# Tuning a helical minibinder against a bacterial Fe-S metabolism protein

The starting design was a 63-residue minibinder that laid two helices against its target, a bacterial Fe-S metabolism associated domain-containing protein. Every structure and effect described here came from computation, and none was measured.

Target sequence: MTIATFDDVEAEFEALDDWDDRYRLLIDLGRALPPMPEALKTDATRVRGCASQVWLHTRHDGDVLRFAADSDAAIVKGLVALVLMLADGRPAGAIDAAAIRARLDALGLAKHLSSNRTQGLASMVARIGDLAREAA

Starting design: MSRSERAEEEYRALREEFMEDLQDFKENGVPEEFYERNRKIKMRVLARFRREIDRVAREERRQ

Predicted structure:
Amino acid sequence: MTIATFDDVEAEFEALDDWDDRYRLLIDLGRALPPMPEALKTDATRVRGCASQVWLHTRHDGDVLRFAADSDAAIVKGLVALVLMLADGRPAGAIDAAAIRARLDALGLAKHLSSNRTQGLASMVARIGDLAREAA
Amino acid sequence: MSRSERAEEEYRALREEFMEDLQDFKENGVPEEFYERNRKIKMRVLARFRREIDRVAREERRQ
Repeated sequence: MTIATFDDVEAEFEALDDWDDRYRLLIDLGRALPPMPEALKTDATRVRGCASQVWLHTRHDGDVLRFAADSDAAIVKGLVALVLMLADGRPAGAIDAAAIRARLDALGLAKHLSSNRTQGLASMVARIGDLAREAA
Repeated sequence: MSRSERAEEEYRALREEFMEDLQDFKENGVPEEFYERNRKIKMRVLARFRREIDRVAREERRQ
């Protein structure tokens, strides 16, 4: 299964009636996430509010921000990949945490994630919003 | 680390992740039907993952 954009994920989630396959899509998305260099996995890049380990780093690439992120949990890593699809390669002023949250909520993930995973996802999105505001 | 060793680590991490989720559902008192449906889904995902790991391990032994 090949997924290139968040719109592709939305289409696939809507087409799949089976949460088995949706979980597998998340795992595959996480496996496709570029590995974060170990040097960037520090206390400073650690995302607070996540039960599993999640790291997030940003850098300028001309007029846009690039994000590197990673996690030690397979489903969480898939969620990280989704968040990056919405944030990566955008101007700092175009990155809107509330808009990202709304796109993720529309997938219906909260109905199948534990409260810890839901809180962790919200923390990741809030962190991206913070980083975008700081970069602007 | 070999392909099969990486796969075993990934399986173990996924299983722990799913067990944590199921424990969280119990602690939050979700309806029993919701819990059982979610548990069955997670068990099927793990079983499929286990079969893939066993396939990879067999391929490595033939090397």

On the binder's first helix, Glu10 formed a salt bridge with target Arg31, while Leu14 and Phe18 covered a hydrophobic patch made of target Tyr23, Ile27 and Ile75. Binder Glu17 hydrogen-bonded to the target backbone from Ala74 to Val76. Further along, binder Glu20, Asp21, Asp24 and Phe25 met the target stretch from Leu113 to Arg117.

On the second helix, binder Phe34 touched target Lys111. Binder Ile41, Lys42, Arg44, Val45, Arg48 and Phe49 followed the target helix that runs through Trp19 and Arg31. Each trial was made on the running best, initially this design, and compared with it.

## The centre of the interface and its flanks

Trial 1 combined Glu17Met + Glu20Trp + Phe25Trp and was predicted to be strongly deleterious. Methionine could not reproduce the hydrogen bonds from binder Glu17 to the target backbone, and tryptophan lacked the charge that paired Glu20 with target Arg117. The larger ring at position 25 also needed room beside target Leu113 and Ser114. The variant could not be placed reliably on the target, and the blame could not be divided among the mutations.

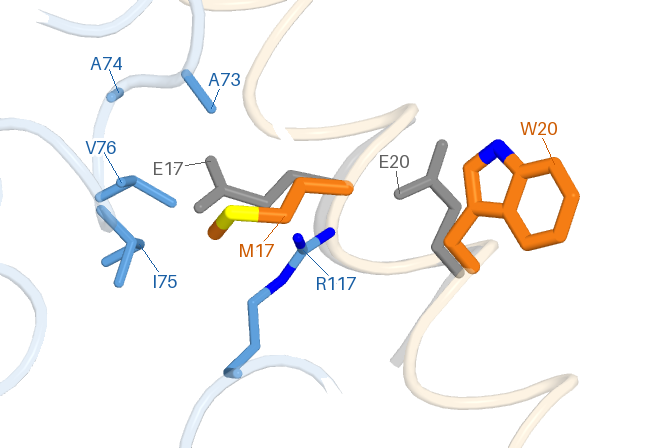
Glu17Met and Glu20Trp near target Ala73 to Val76 and Arg117, with old side chains in gray, new ones in orange and target residues in blue. The close-ups each come from a single predicted structure, whose polar contacts are dashed; some don't hold up in repeat predictions, and the text doesn't count them.

In trial 2, Lys42Phe left predicted binding essentially unchanged. The lysine had hydrogen-bonded to target Tyr23, and the phenylalanine packed against that ring instead. Elsewhere, binder Asn38 gained a hydrogen bond to target His112, while Glu20 lost its salt bridge to target Arg117. These exchanges may have roughly cancelled, and the mutation was not kept.

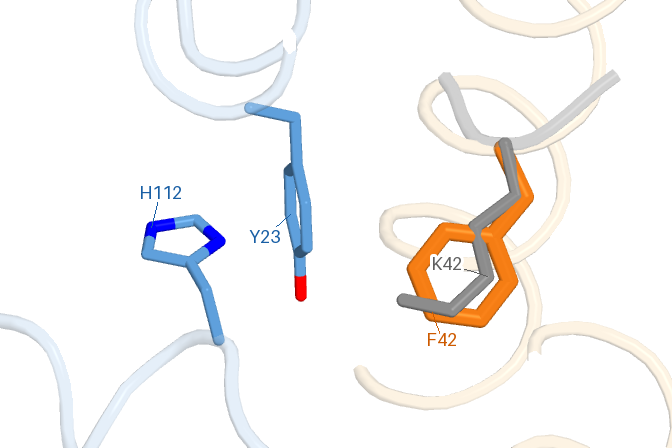
Lys42Phe with target Tyr23 and His112.

With Glu20Tyr + Asp21Trp, trial 3 ranked far worse. Both binder acids had formed salt bridges with target Arg117, and Asp21 had also hydrogen-bonded to target Ser114. No dependable binding geometry emerged for the variant. Replacing both charges with bulky rings plausibly left the arginine without a partner and crowded the neighbouring loop.

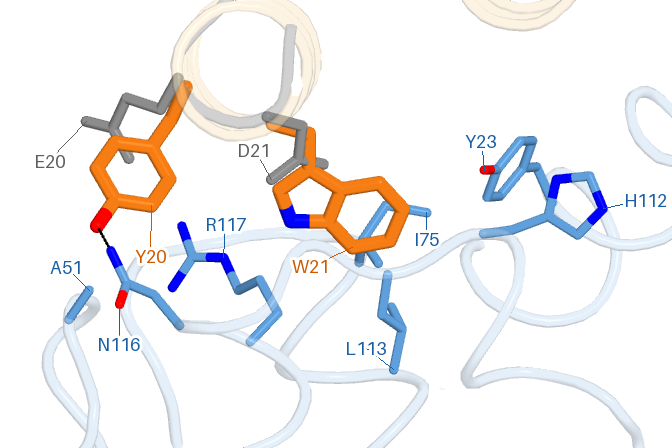
Asp21Trp and Glu20Tyr among target residues including Tyr23, Ile75, His112, Leu113, Asn116 and Arg117.

Trial 4 tested Glu17Lys alone, and predicted binding was sharply reduced. The variant's position on the target was uncertain, but the original contacts suggested a reason. Target Ala74 to Val76 lie at the start of a helix, where exposed backbone NH groups and a partial positive charge suit a carboxylate. Lysine cannot accept those hydrogen bonds, and it would bring a positive charge close to target Arg117.

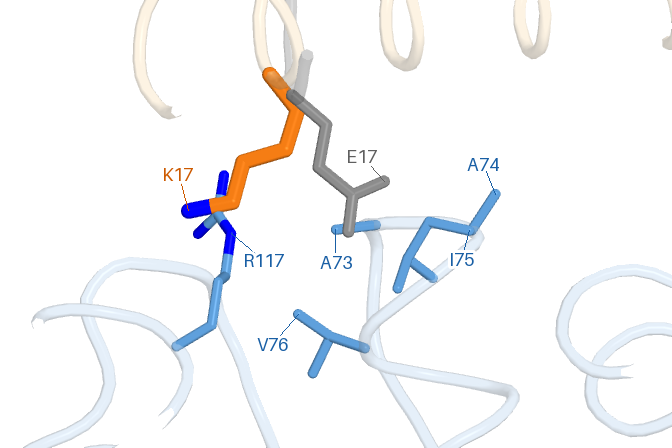
Glu17Lys, laid onto the earlier design's pose, with target Ala73 to Val76 and Arg117.

Glu52Asp, in trial 5, was predicted to be neutral. Binder Glu52 had made no lasting contact, whereas the shorter aspartate formed a salt bridge with target Arg24. An ion pair at the rim may gain little over leaving both charges in water. The starting design remained the running best.

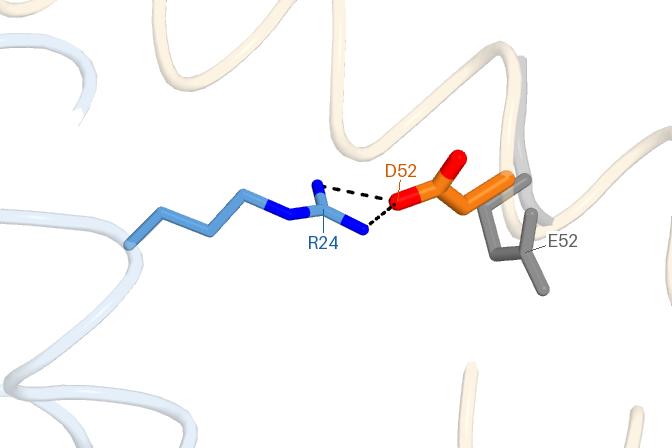
Glu52Asp with target Arg24.

## The target backbone around Ile75 and Ser115

Trial 6, Glu17Ile + Phe34Asp, ranked worse. Isoleucine might have suited target Ile75 as a hydrophobic neighbour, but its side chain offered nothing to the backbone NH groups. Aspartate at binder position 34 removed the ring that had rested on target Lys111. Without a trustworthy model of the complex, neither effect could be confirmed.

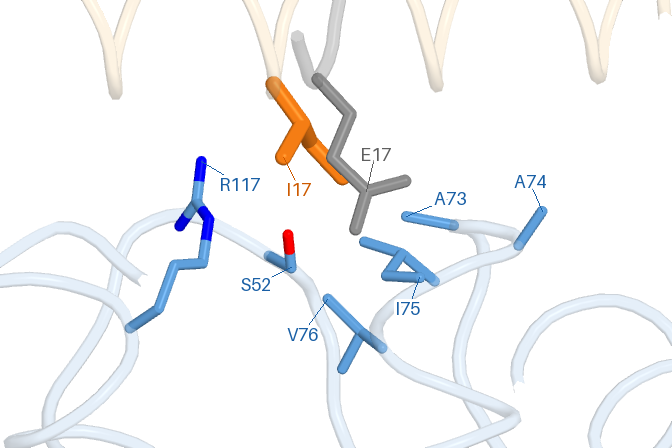
Glu17Ile with target Ser52, Ala73 to Val76 and Arg117.

Predicted binding was also reduced by Glu17Asp + Asn38Asp in trial 7. Aspartate kept the charge at binder position 17 but was one carbon shorter, so it may have reached the target backbone less well. Asn38 had only grazed target Tyr23 and His112, and an added charge there could also have been costly. This variant, too, lacked a well-defined placement.

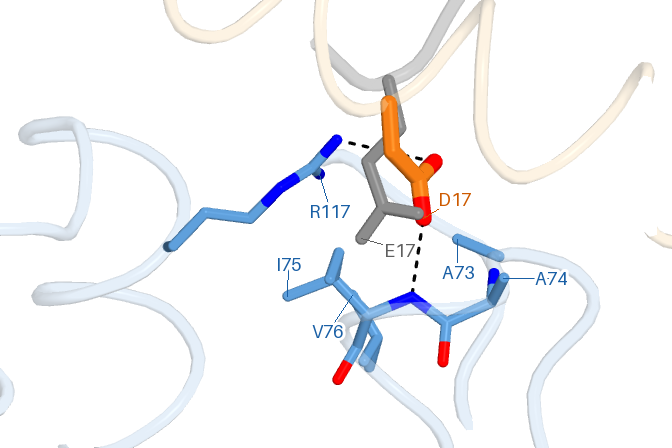
Glu17Asp with target Ala73 to Val76 and Arg117.

Trial 8 paired Asp24Phe + Lys42Asn and was predicted to be highly deleterious. Binder Asp24 had hydrogen-bonded to the backbone and side chain of target Ser115, which a phenyl ring cannot do. Asparagine at position 42 may have been too short to reach target Tyr23. Giving up the lysine had been tolerated in trial 2, which cast some suspicion on Asp24Phe, but the complex was too uncertain to settle the matter.

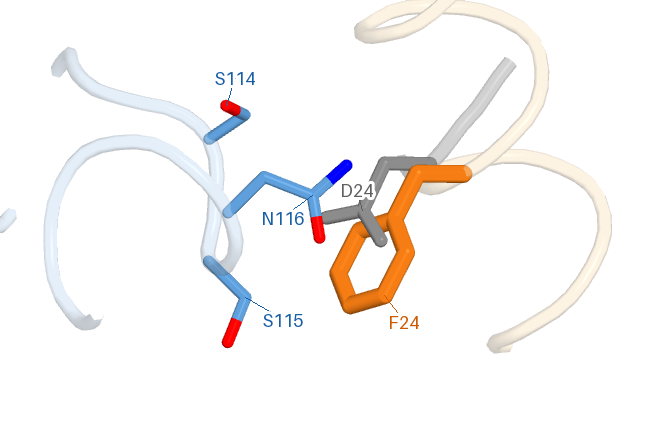
Asp24Phe with target Ser114, Ser115 and Asn116.

In trial 9, Glu10Tyr + Glu17Tyr ranked much worse. The first mutation removed the charge that paired with target Arg31, and the second put a large ring where a carboxylate had met the target backbone. No convincing docked arrangement was found. A tyrosine hydroxyl was probably a poor substitute for an acid at one or both sites.

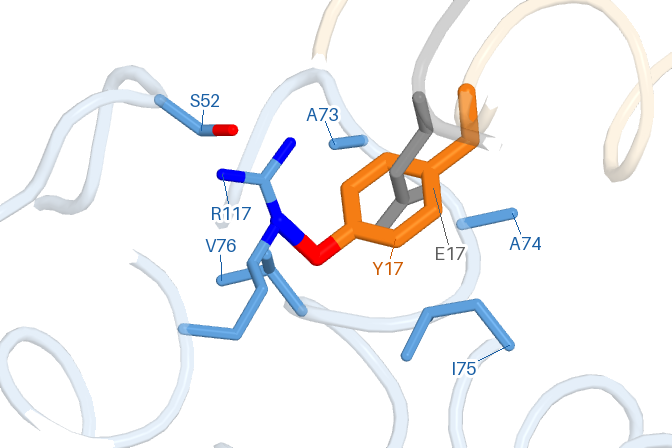
Glu17Tyr with target Ser52, Ala73 to Val76 and Arg117.

## The charged target helix and the stretch from Lys111 to Asn116

Trial 10 introduced Asn38Met + Arg48Lys + Phe49Glu, and predicted binding was improved. Binder Phe49 had packed against target Arg31, whereas glutamate formed salt bridges with both Arg24 and Arg31. Lys48 kept the old arginine's salt bridge to target Asp21 and added one to target Asp20, although it still sat near the like-charged Arg24. Met38 packed against target His112, which the asparagine had scarcely reached.

Neighbouring contacts shifted as well. Binder Arg37 gained a hydrogen bond to target His112, and Asp24 traded its bond with the side chain of target Ser115 for one with the Asn116 backbone. Binder Leu14 and Phe18 lost some hydrophobic contact. Closer charge matching was a plausible source of the gain, though no mutation was tested separately. All three were carried forward in the new running best.

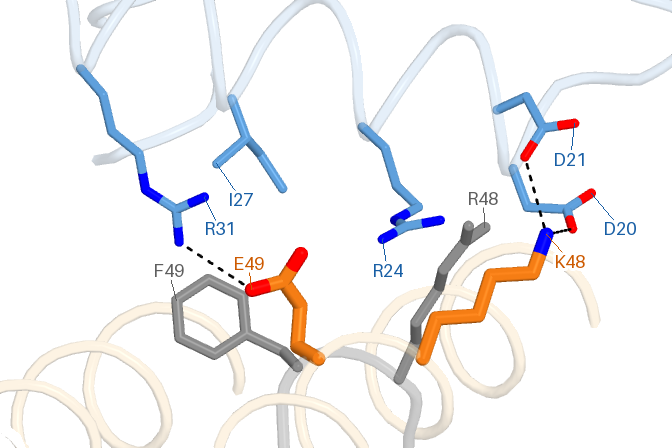
Arg48Lys and Phe49Glu with target Asp20, Asp21, Arg24, Ile27 and Arg31.

Asp24Asn + Arg50Met, in trial 11, ranked far worse. The contacts did not explain this. Binder Asn24 kept the aspartate's contacts with target Ser114 to Asn116 and even restored the bond to the Ser115 side chain, while neither residue at position 50 touched the target consistently. A neutral amide may have held the backbone less firmly than a carboxylate, or losing Arg50 may have affected the binder itself.

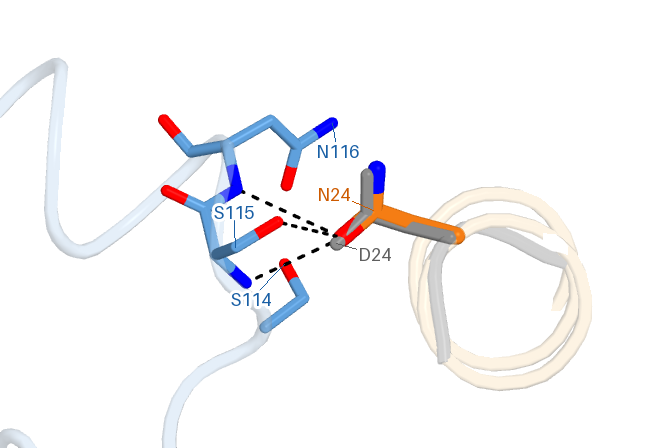
Asp24Asn with target Ser114, Ser115 and Asn116.

Trial 12 made the single mutation Ala7Arg, which was predicted to be neutral. The alanine had stayed clear of the target. The arginine came near the like-charged target Arg31, and binder Arg37 lost its hydrogen bond to target His112. Neither change carried an evident net cost, but the mutation was not adopted.

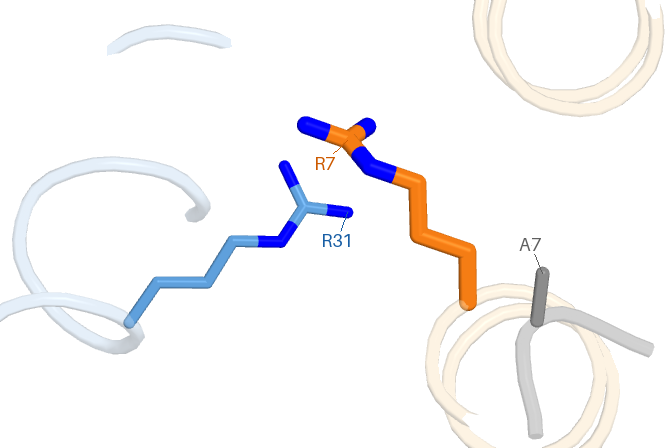
Ala7Arg with target Arg31.

In trial 13, Ala7Arg + Phe34Lys was predicted to be beneficial. Binder Arg7 again sat near target Arg31, and the Arg37 hydrogen bond again disappeared. Since Ala7Arg alone had been neutral, the gain pointed to Phe34Lys, at least in the presence of Arg7. Both phenylalanine and lysine only brushed target Lys111, so the contacts gave no clear reason, although a polar side chain may have suited this edge position better. The double mutant became the running best.

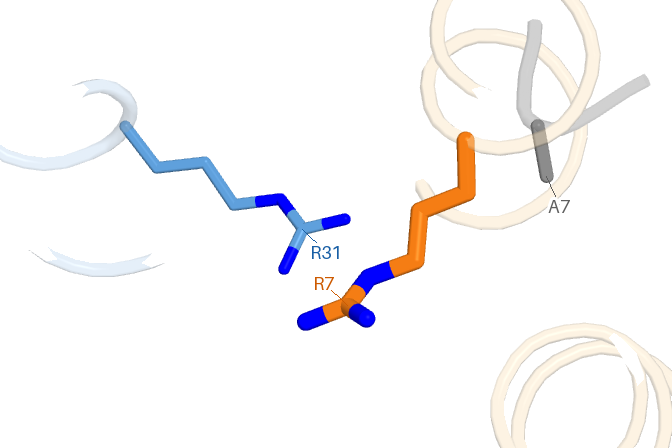
Ala7Arg, one of this trial's mutations, with target Arg31.

Phe25His + Lys34Gly reduced predicted binding in trial 14. Binder Phe25 had packed against target Leu113 and Ser114, but the smaller, more polar histidine kept only Ser114. Glycine gave up the light contact with target Lys111 and could have loosened the binder's second helix. Binder Phe18 and Lys42 regained contacts with target Tyr23, evidently without making up the difference.

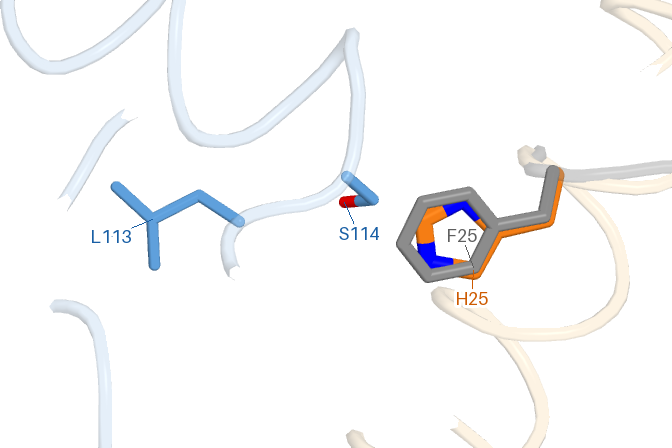
Phe25His with target Leu113 and Ser114.

## Around target Arg31, Ile75 and Tyr23

Trial 15, Glu10Gln + Glu17Asp + Glu49Tyr, ranked far worse. Binder Gln10 still touched target Arg31 but could not form a salt bridge. Asp17 kept the bonds to the backbone of target Ala74 and Ile75 but lost the one to Val76. Tyr49 packed against target Arg24, Ile27 and Arg31 and hydrogen-bonded to Asp28 and the Arg24 backbone, at the price of both glutamate salt bridges. Binder Val45 also lost contact with target Tyr23. Leaving the target arginines without these acidic partners was a likely cost, though the shorter acid at position 17 may have contributed.

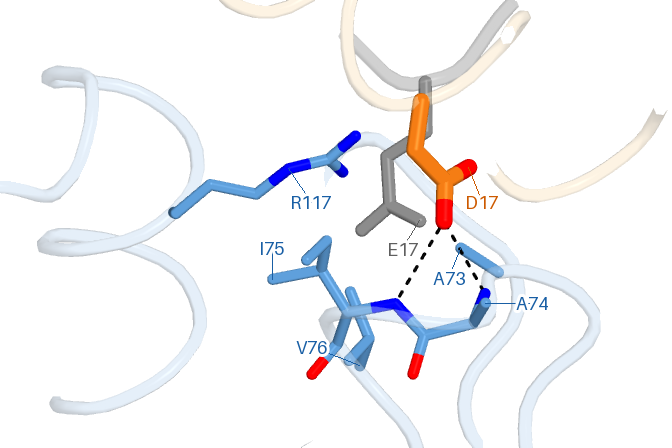
Glu17Asp with target Ala73 to Val76 and Arg117.

Trial 16 returned to Lys42Phe, and predicted binding was improved. In the running best, binder Lys42 had made only glancing contact with target Tyr23. Phenylalanine packed against that ring, binder Phe18 rejoined it, and Arg37 regained its hydrogen bond to target His112. Binder Glu17 lost its bond to the backbone of target Val76, and Asp24 lost contact with target Asn116.

The mutation was kept. It had been neutral in trial 2, where it displaced a hydrogen bond to target Tyr23. Here there was no such bond to sacrifice, which may explain the difference.

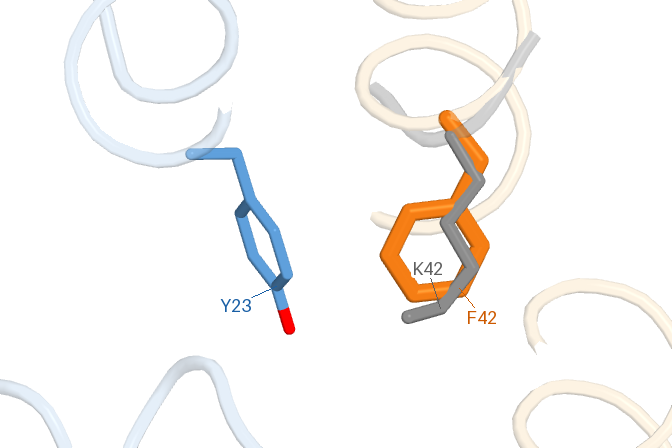
Lys42Phe with target Tyr23.

## The interface as a whole

The best design overall came from trial 16 and carried Ala7Arg + Phe34Lys + Asn38Met + Lys42Phe + Arg48Lys + Phe49Glu. It ranked far better than the start, and its interface was modelled with confidence. In that model, binder Lys34 also hydrogen-bonded to the backbone of target Lys111.

Final design: MSRSERREEEYRALREEFMEDLQDFKENGVPEEKYERMRKIFMRVLAKERREIDRVAREERRQ

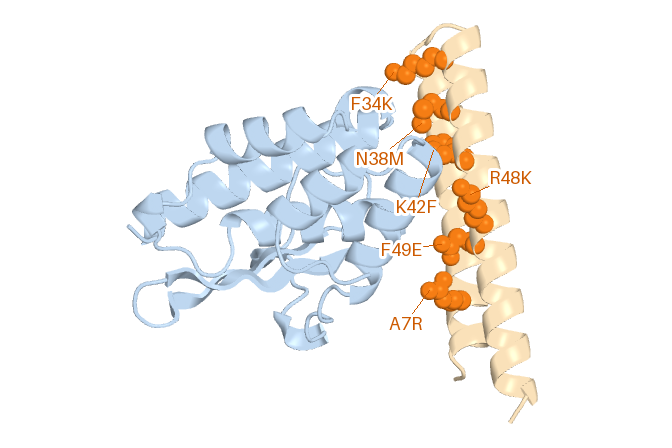
The whole final complex, with the target in pale blue, the binder in pale orange and side chains that differ from the start as orange spheres.

The predictions favored glutamate at binder position 17, facing the target backbone at Ala74 and Ile75. Every variant that replaced it ranked worse, although only lysine was tested alone. They also favored retaining binder Asp21 and Asp24 against target Ser114, Ser115 and Arg117, on evidence from combined mutations.

Along the charged target helix, the preferred pattern was complementary: acids at binder positions 10 and 49 for target Arg31 and Arg24, and bases at 44 and 48 for target Asp20 and Asp21. Hydrophobic side chains completed the interface, with binder Leu14, Phe18 and Phe42 over target Ile27, Ile75 and Tyr23, Phe25 on Leu113, and Met38 on His112. Lysine was preferred to phenylalanine at binder position 34, while the changes tried alone at positions 7 and 52 made little difference.

Above all, the predictions argued against trading the interface acids for aromatic, neutral or positive side chains, even when a replacement appeared to make more contacts.